# Mutating a minibinder against an MPN domain-containing protein

Our target is the MPN domain-containing protein from Sphingomonas sp. EC-HK361.

Target sequence: MFGRMEGRDDPIAALFEPLAKAPRELCAAAYFDRRGALLGLRHCGAGDASTVELPFRSITIDTLAFGAREVVLAHNHPSGDPRPSEADLALTRRLSQALAAIDAHLHDHLIMAAGSRFSFRAAGLL

Starting binder sequence: QKEKENDNWFSLIPNKDGSFTFKPANKNGGKLSEEDYKFYIAILKKVLLFLKKFGYSEISIKSVEKIIKKLEKEYKDFLKSQ

Computed backbone of the complex, before any changes:
Amino acid sequence: MFGRMEGRDDPIAALFEPLAKAPRELCAAAYFDRRGALLGLRHCGAGDASTVELPFRSITIDTLAFGAREVVLAHNHPSGDPRPSEADLALTRRLSQALAAIDAHLHDHLIMAAGSRFSFRAAGLL
Amino acid sequence: QKEKENDNWFSLIPNKDGSFTFKPANKNGGKLSEEDYKFYIAILKKVLLFLKKFGYSEISIKSVEKIIKKLEKEYKDFLKSQ
């Protein structure tokens, strides 16, 4: 699944398409076992967050609770600009390191915007 | 107490038999806004397409279909109560 399905028709990215239309920043994470089976999907800030901070602690706890080996994080930019901020870069690096420490892998971090998206993995940043 | 339950997160979690359980965010006493309904229904429909594309079991697919139909009914009822 993960090795073959990346690119323009990425089925994992398709899961997060509804984020692109959200009027404020939201995030979601999908959790998979090592074979690519979906173990869970969760999001943060549904109606509460005014600015998305990566829910670093919650993702780490969820990864352990699900027994997940692959994690995909996504959030949106209502501005329409899918480029990562400096904060996005720093938190993604930290999350990748934290997941590696518990024998899991941050497979990708996707930034969804209207009509476009940014993939940290495709950009070589993961 | 509030941080212990992490109630700001919705969950879609597989059960042992392959079915999924949906738990919406427990924000605001479990009451969902119109935007919550729209978002949950939209993302679960994408999950359904994903499961069908990768040949997940009928138990998995049917459980997500049932969750979507339940949320759509609840959404209609929510709109009538407004």

Every gain, loss and tie we discuss, like every structure, is computed rather than measured.

## Candidate 1

We begin with p.Phe20Asn, which is predicted to destabilize the complex. Phe20, on the binder's second strand, only grazes target Leu38, yet with asparagine the binder cannot be placed reliably. Perhaps the aromatic ring supports the binder's own fold in a way a small amide cannot.

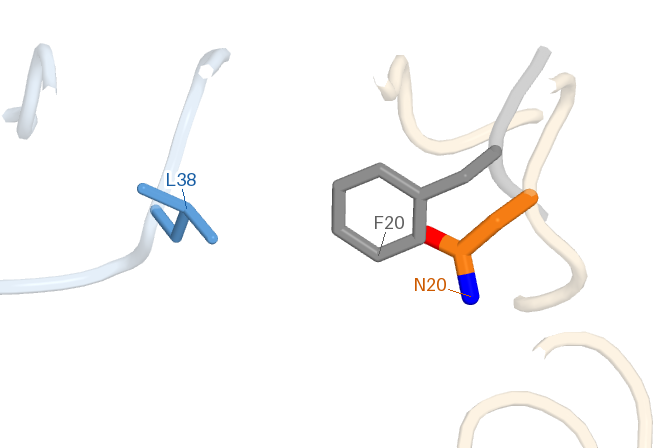
Here is p.Phe20Asn near target Leu38, with the old side chain gray, the new one orange and the target blue. In every panel, a dashed line is a polar contact in that particular model; the text goes by what most predictions agree on, which may be fewer bonds.

## Candidate 2

Next comes p.Ala42Val, and the predicted effect is negative. Ala42, in the binder's first helix, rests against target Pro18, whereas valine yields no dependable model. Its branched side chain may crowd that spot, and it generally suits helices less well.

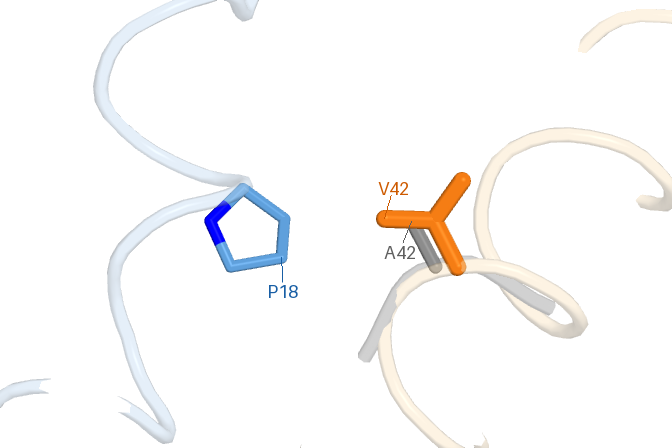
The mutation p.Ala42Val beside target Pro18.

## Candidate 3

With p.Ser11Gln + p.Ile13Trp + p.Lys27Thr, predicted binding is essentially unchanged. On the binder's first strand, Gln11 gives up serine's hydrogen bond to target Arg42, while Trp13 keeps isoleucine's contact with target Phe66. Binder loop position 27 stays unengaged. Binder Pro14 gains target Phe66 and binder Trp9 loses target Ser58, so gains and losses may cancel. We keep the starting sequence.

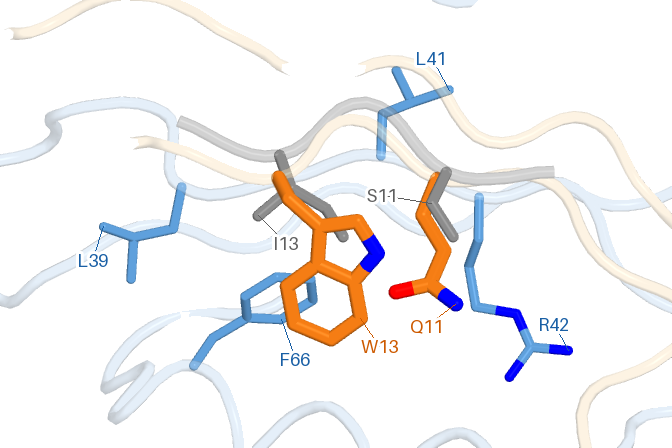
The mutations p.Ser11Gln + p.Ile13Trp with target Leu41, Arg42 and Phe66.

## Candidate 4

The p.Val47Trp candidate is expected to be a weaker binder. Val47 meets target Leu15 from the binder's helix, and tryptophan leaves the binding position uncertain. The likely reading is that an indole is too bulky here.

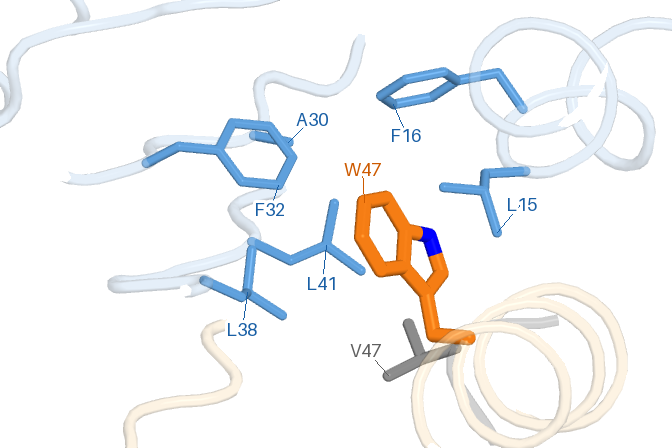
The mutation p.Val47Trp among target Leu15, Phe32, Leu38 and Leu41.

## Candidate 5

Now take p.Lys46Gln, which is predicted to stabilize the complex. The binder's helical lysine lies against target Leu15, Glu17 and Pro18, forming a salt bridge with the glutamate. Glutamine instead covers target Ala14, Leu15 and Pro18, while binder Asn6 loses its hydrogen bond to target Ser58. A shorter, neutral side chain may fit this largely nonpolar patch well enough to outweigh both losses. This becomes the parent sequence, the one we build on.

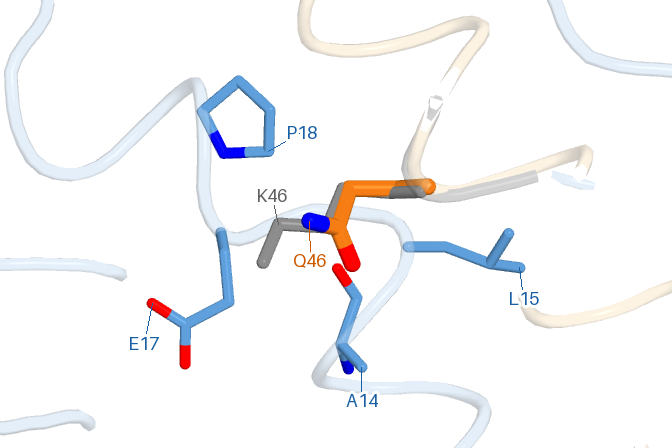
The mutation p.Lys46Gln with target Ala14, Leu15, Glu17 and Pro18.

## Candidate 6

The combination p.Ile13Leu + p.Phe20Ile + p.Phe50Ile is predicted to bind far worse. In the parent sequence, Ile13 touches target Phe66, Phe20 skims target Leu38, and helical Phe50 covers target Pro11, Leu15 and Phe32. Afterward, no convincing complex emerges. Removing two rings may cost packing, but this candidate cannot separate the mutations.

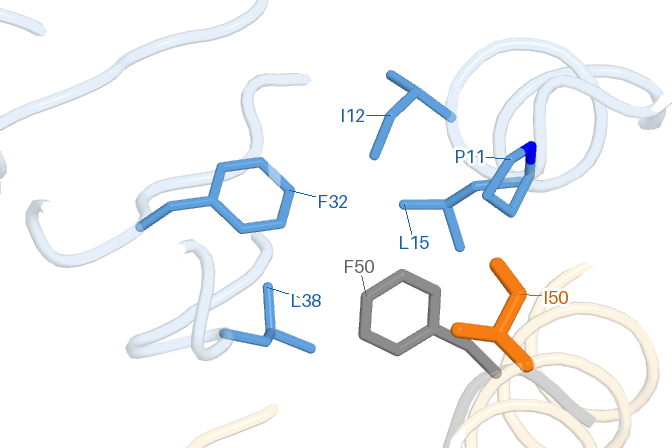
The mutation p.Phe50Ile facing target Pro11, Leu15 and Phe32.

## Candidate 7

For p.Ile43Ala + p.Gln46Ala, the predicted effect is strongly negative. Both binder helix residues contact target Pro18, the isoleucine also reaching target Leu41 and the glutamine target Ala14 and Leu15. With alanines the docking is uncertain, plausibly because methyl groups cannot cover that surface.

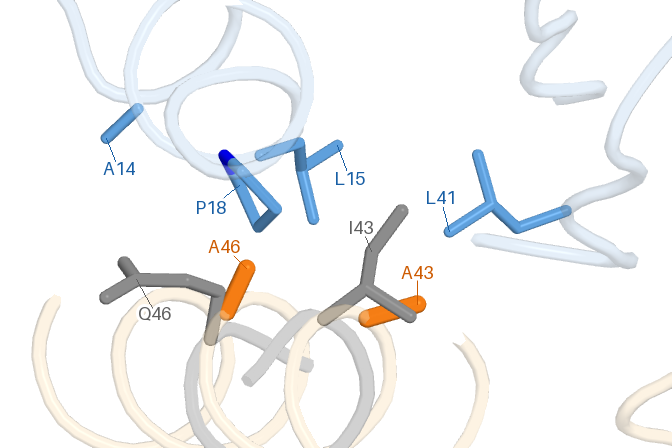
The mutations p.Ile43Ala + p.Gln46Ala with target Ala14, Leu15, Pro18 and Leu41.

## Candidate 8

We turn to p.Tyr56Phe, predicted to destabilize the complex severely. From a binder loop, Tyr56 hydrogen bonds to the backbone of target Leu38, and phenylalanine gives no trustworthy arrangement. Since only a hydroxyl is removed, we can infer that this bond matters.

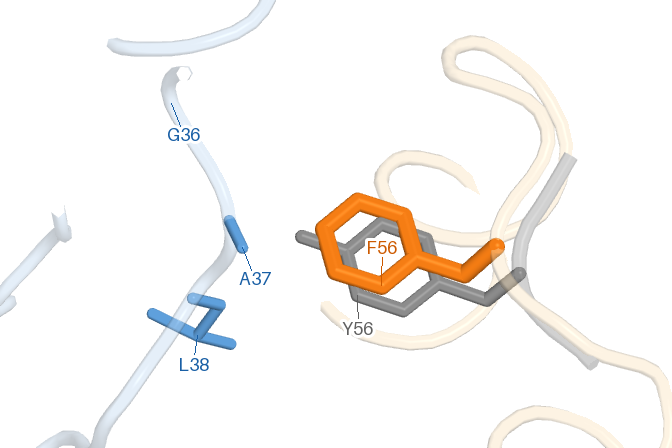
The mutation p.Tyr56Phe beside target Gly36, Ala37 and Leu38.

## Candidate 9

Combine p.Glu3Leu + p.Asn8Ile + p.Phe50Leu, and we expect a weaker binder. In the binder's opening loop, position 3 remains free, and Ile8 picks up only glancing contacts around target His43. Binder Leu50 merely brushes target Pro11, Ile12 and Leu15, replacing phenylalanine's firmer packing. That looser fit is a plausible cause, though it is not isolated.

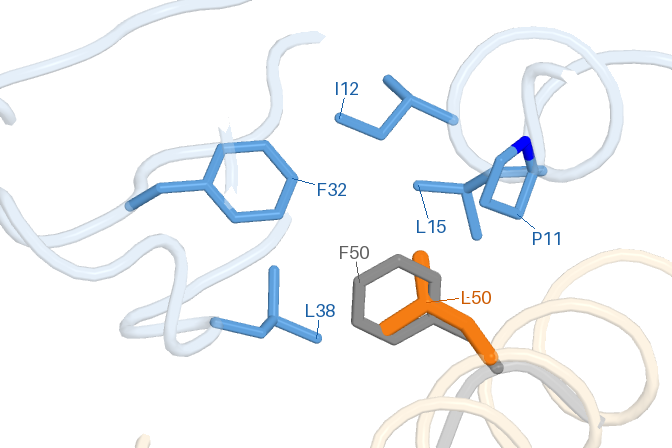
The mutation p.Phe50Leu with target Pro11, Ile12, Leu15 and Phe32.

## Candidate 10

On its own, p.Ile13Leu has a neutral predicted effect. Either side chain reaches target Phe66, so similar hydrophobic shapes seem interchangeable here. That points toward the phenylalanine replacements as the trouble in candidate 6. The parent sequence stays.

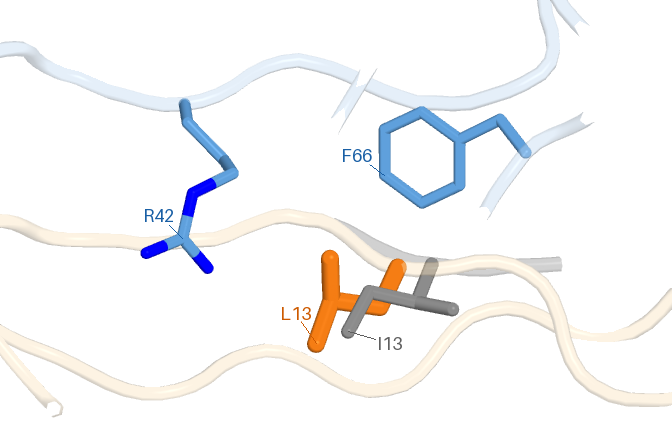
The mutation p.Ile13Leu near target Arg42 and Phe66.

## Candidate 11

With p.Phe39Leu, the design is predicted to bind better. The binder's helical phenylalanine contacts target Pro18 and Leu19. Leucine keeps only the proline, and binder Ile43 loses target Leu41. These contacts do not explain the gain, but the mutation is carried forward.

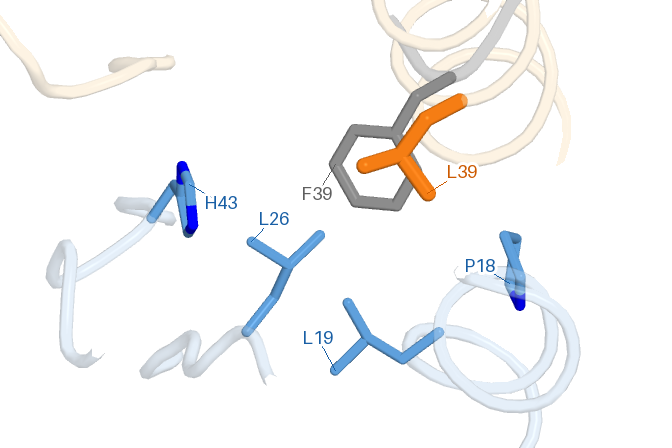
The mutation p.Phe39Leu with target Pro18, Leu19 and His43.

## Candidate 12

The pair p.Phe10Leu + p.Ser11Pro is predicted to destabilize the complex greatly. Binder Phe10 lies against target Leu41 and His43, pairing backbones with the latter, and binder Ser11 hydrogen bonds to target Arg42. The candidate finds no settled placement. Proline lacks serine's hydroxyl and tends to distort strands, although the leucine may also contribute.

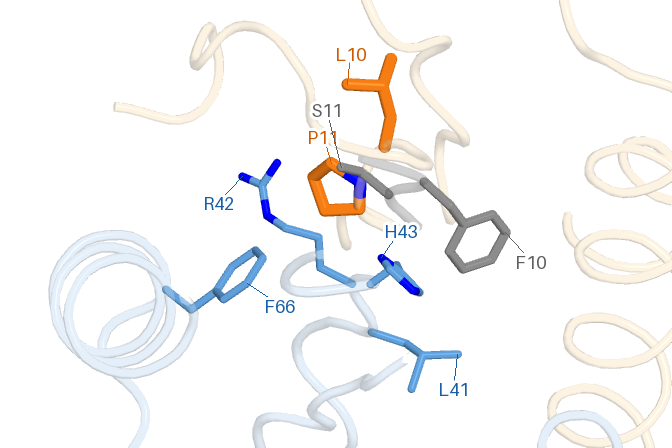
The mutations p.Phe10Leu + p.Ser11Pro along target Leu41, Arg42 and His43.

## Candidate 13

From p.Phe10Tyr + p.Leu39Phe + p.Phe50Glu, we expect a much weaker binder. Packing against target Leu41 and His43, Pro18, and the patch around Leu15 gives way to an unreliable model. Burying glutamate's charge in that patch is probably costly, but this candidate also adds a hydroxyl at binder position 10 and undoes a favorable mutation.

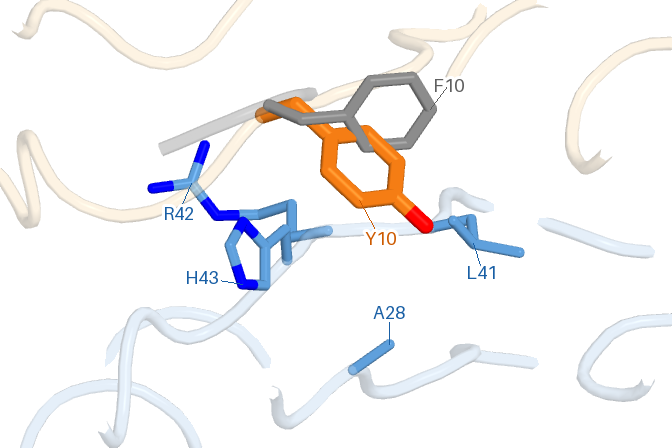
The mutation p.Phe10Tyr, laid onto the earlier design's pose, near target Leu41 and His43.

## Candidate 14

From p.Lys4Ile + p.Tyr56His, we expect a much stronger binder. Binder His56 preserves the hydrogen bond to the target's Leu38 backbone and adds packing against target Ala37. Binder Val47 and Phe50 now reach target Leu38, and binder Pro14 reaches target Phe66. The smaller ring may allow closer seating. Binder position 4 makes no lasting contact with either side chain here, but we cannot exclude its contribution. Both mutations enter the parent sequence.

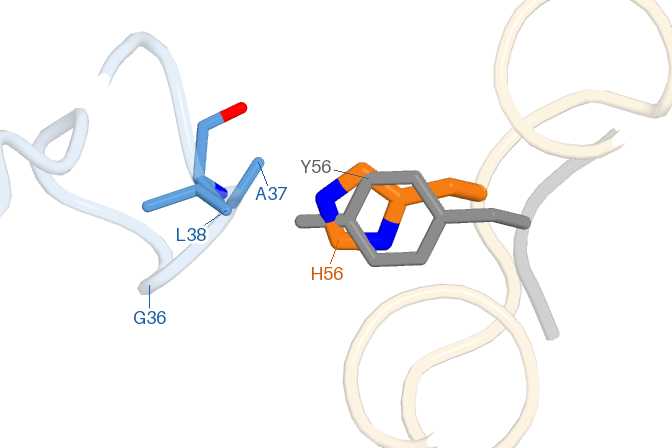
The mutation p.Tyr56His beside target Gly36, Ala37 and Leu38.

## Candidate 15

Introducing p.Phe10Met leaves predicted binding about level. Methionine loses target Leu41 but retains both packing and backbone pairing with target His43, which may be what this strand position chiefly needs. We keep phenylalanine.

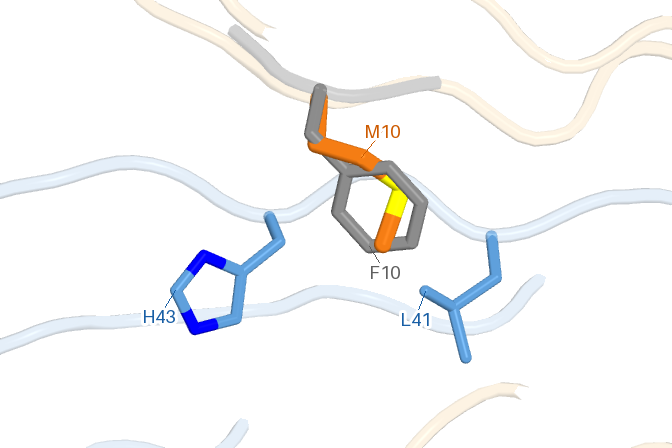
The mutation p.Phe10Met with target Leu41 and His43.

## Candidate 16

Together, p.Pro14Arg + p.Phe20Tyr + p.Phe54Met have a positive predicted effect. Binder Arg14 loses target Phe66 but keeps target Leu39 and pairs with its backbone, presumably using the amide hydrogen that proline lacks. Binder Tyr20 turns a faint touch on target Leu38 into packing and a hydrogen bond to its backbone. In the binder's helix, Met54 retains target Met1 and Pro11, while binder Phe50 loses target Met1. The new hydrogen bonds could explain the gain, though neither is isolated. We carry all three forward.

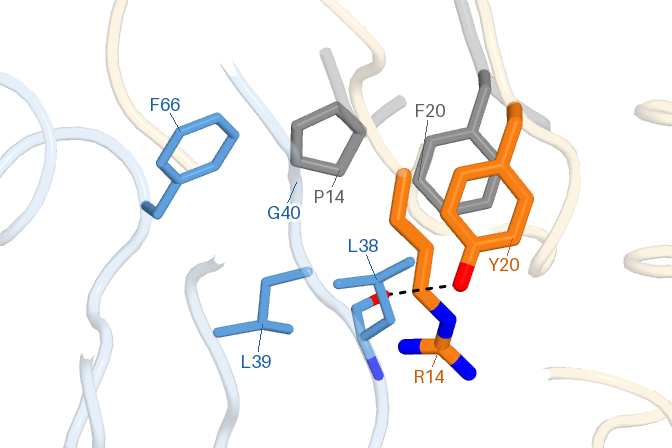
The mutations p.Pro14Arg + p.Phe20Tyr with target Leu38, Leu39 and Phe66.

## Candidate 17

The set p.Gln1Tyr + p.Leu39Ile + p.Val47Phe is predicted to bind much worse. The binder's previously free first residue reaches target Leu54, its Ile39 trades target Pro18 and His43 for Ala22, and its Phe47 keeps target Leu15 and Leu38. Meanwhile, binder Tyr20, Ile43 and Gln46 lose packing against target Leu38, Leu41 and Ala14, respectively. Extra bulk at position 47 may displace the helix, consistent with candidate 4.

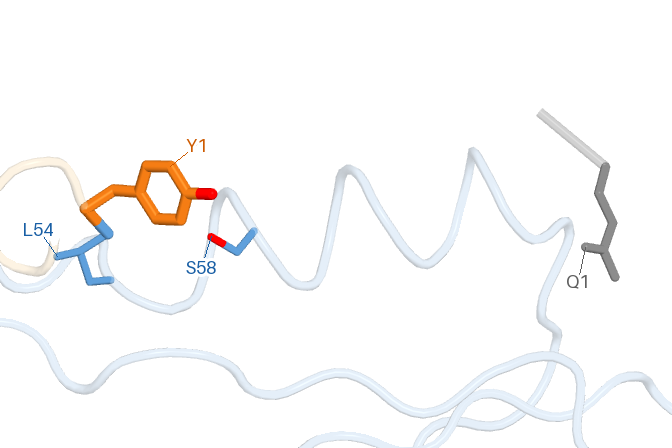
The mutation p.Gln1Tyr near target Leu54 and Ser58, with the old binder laid onto the new pose.

## Candidate 18

For p.Glu35Gln, we predict little change in binding. The binder's helical glutamate touches target Pro23 and forms a salt bridge with target Arg24. Glutamine does neither, and binder Ile43 loses target Leu41. Perhaps competition from water makes that bridge worth little. The parent sequence stands.

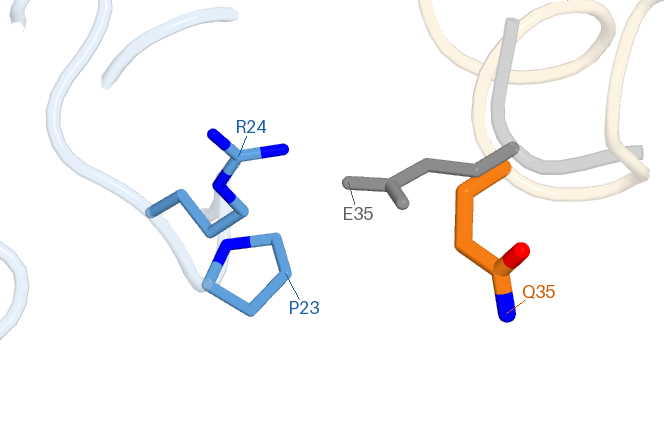
The mutation p.Glu35Gln with target Pro23 and Arg24.

## Candidate 19

With p.Asn6Pro, the predicted effect is neutral. Asn6, in the binder's opening loop, has no consistent target partner, and proline only skims target Arg42. The position seems tolerant, and we retain asparagine.

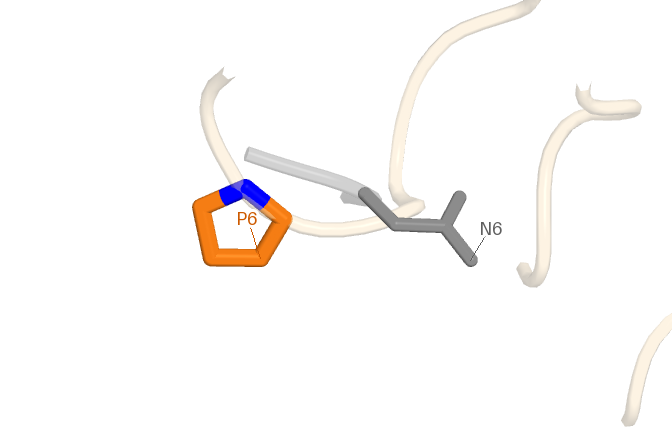
The mutation p.Asn6Pro, with no target residue close enough to draw.

## What this target wants

Our best design is candidate 16, predicted to bind far better than the start. It carries p.Lys4Ile + p.Pro14Arg + p.Phe20Tyr + p.Phe39Leu + p.Lys46Gln + p.Phe54Met + p.Tyr56His.

Final binder sequence: QKEIENDNWFSLIRNKDGSYTFKPANKNGGKLSEEDYKLYIAILKQVLLFLKKMGHSEISIKSVEKIIKKLEKEYKDFLKSQ

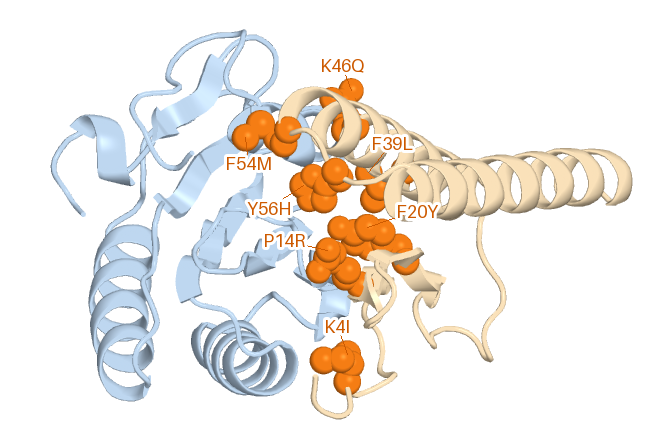
The whole final complex, with the target pale blue, the binder pale orange and the changed side chains as orange spheres.

First, the predictions favor a binder strand whose positions 10, 12 and 14 pair with the backbone of target His43, Leu41 and Leu39. Hydrophobic side chains suit binder positions 10 and 13, with some freedom of shape. In the final model, binder Ile4, Asp7, Trp9 and Ser11 also gather around target Arg42.

Second, they favor rings that can hydrogen bond to the target's Leu38 backbone: tyrosine at binder position 20 and histidine at 56, each adopted alongside other mutations.

Third, they favor a helix fitted to the nonpolar surface around target Pro11, Leu15 and Pro18. On the binder, that means compact Ala42 and Val47, aliphatic Leu39 and Ile43, neutral Gln46 and aromatic Phe50. The two salt bridges tested appear dispensable.

On the binder, the predictions argue against enlarging positions 42 or 47, trimming 43 and 46 together, removing the ring at 20, or losing the hydrogen bond at 56. From combinations only, they also caution against replacing Phe50 or putting proline at 11.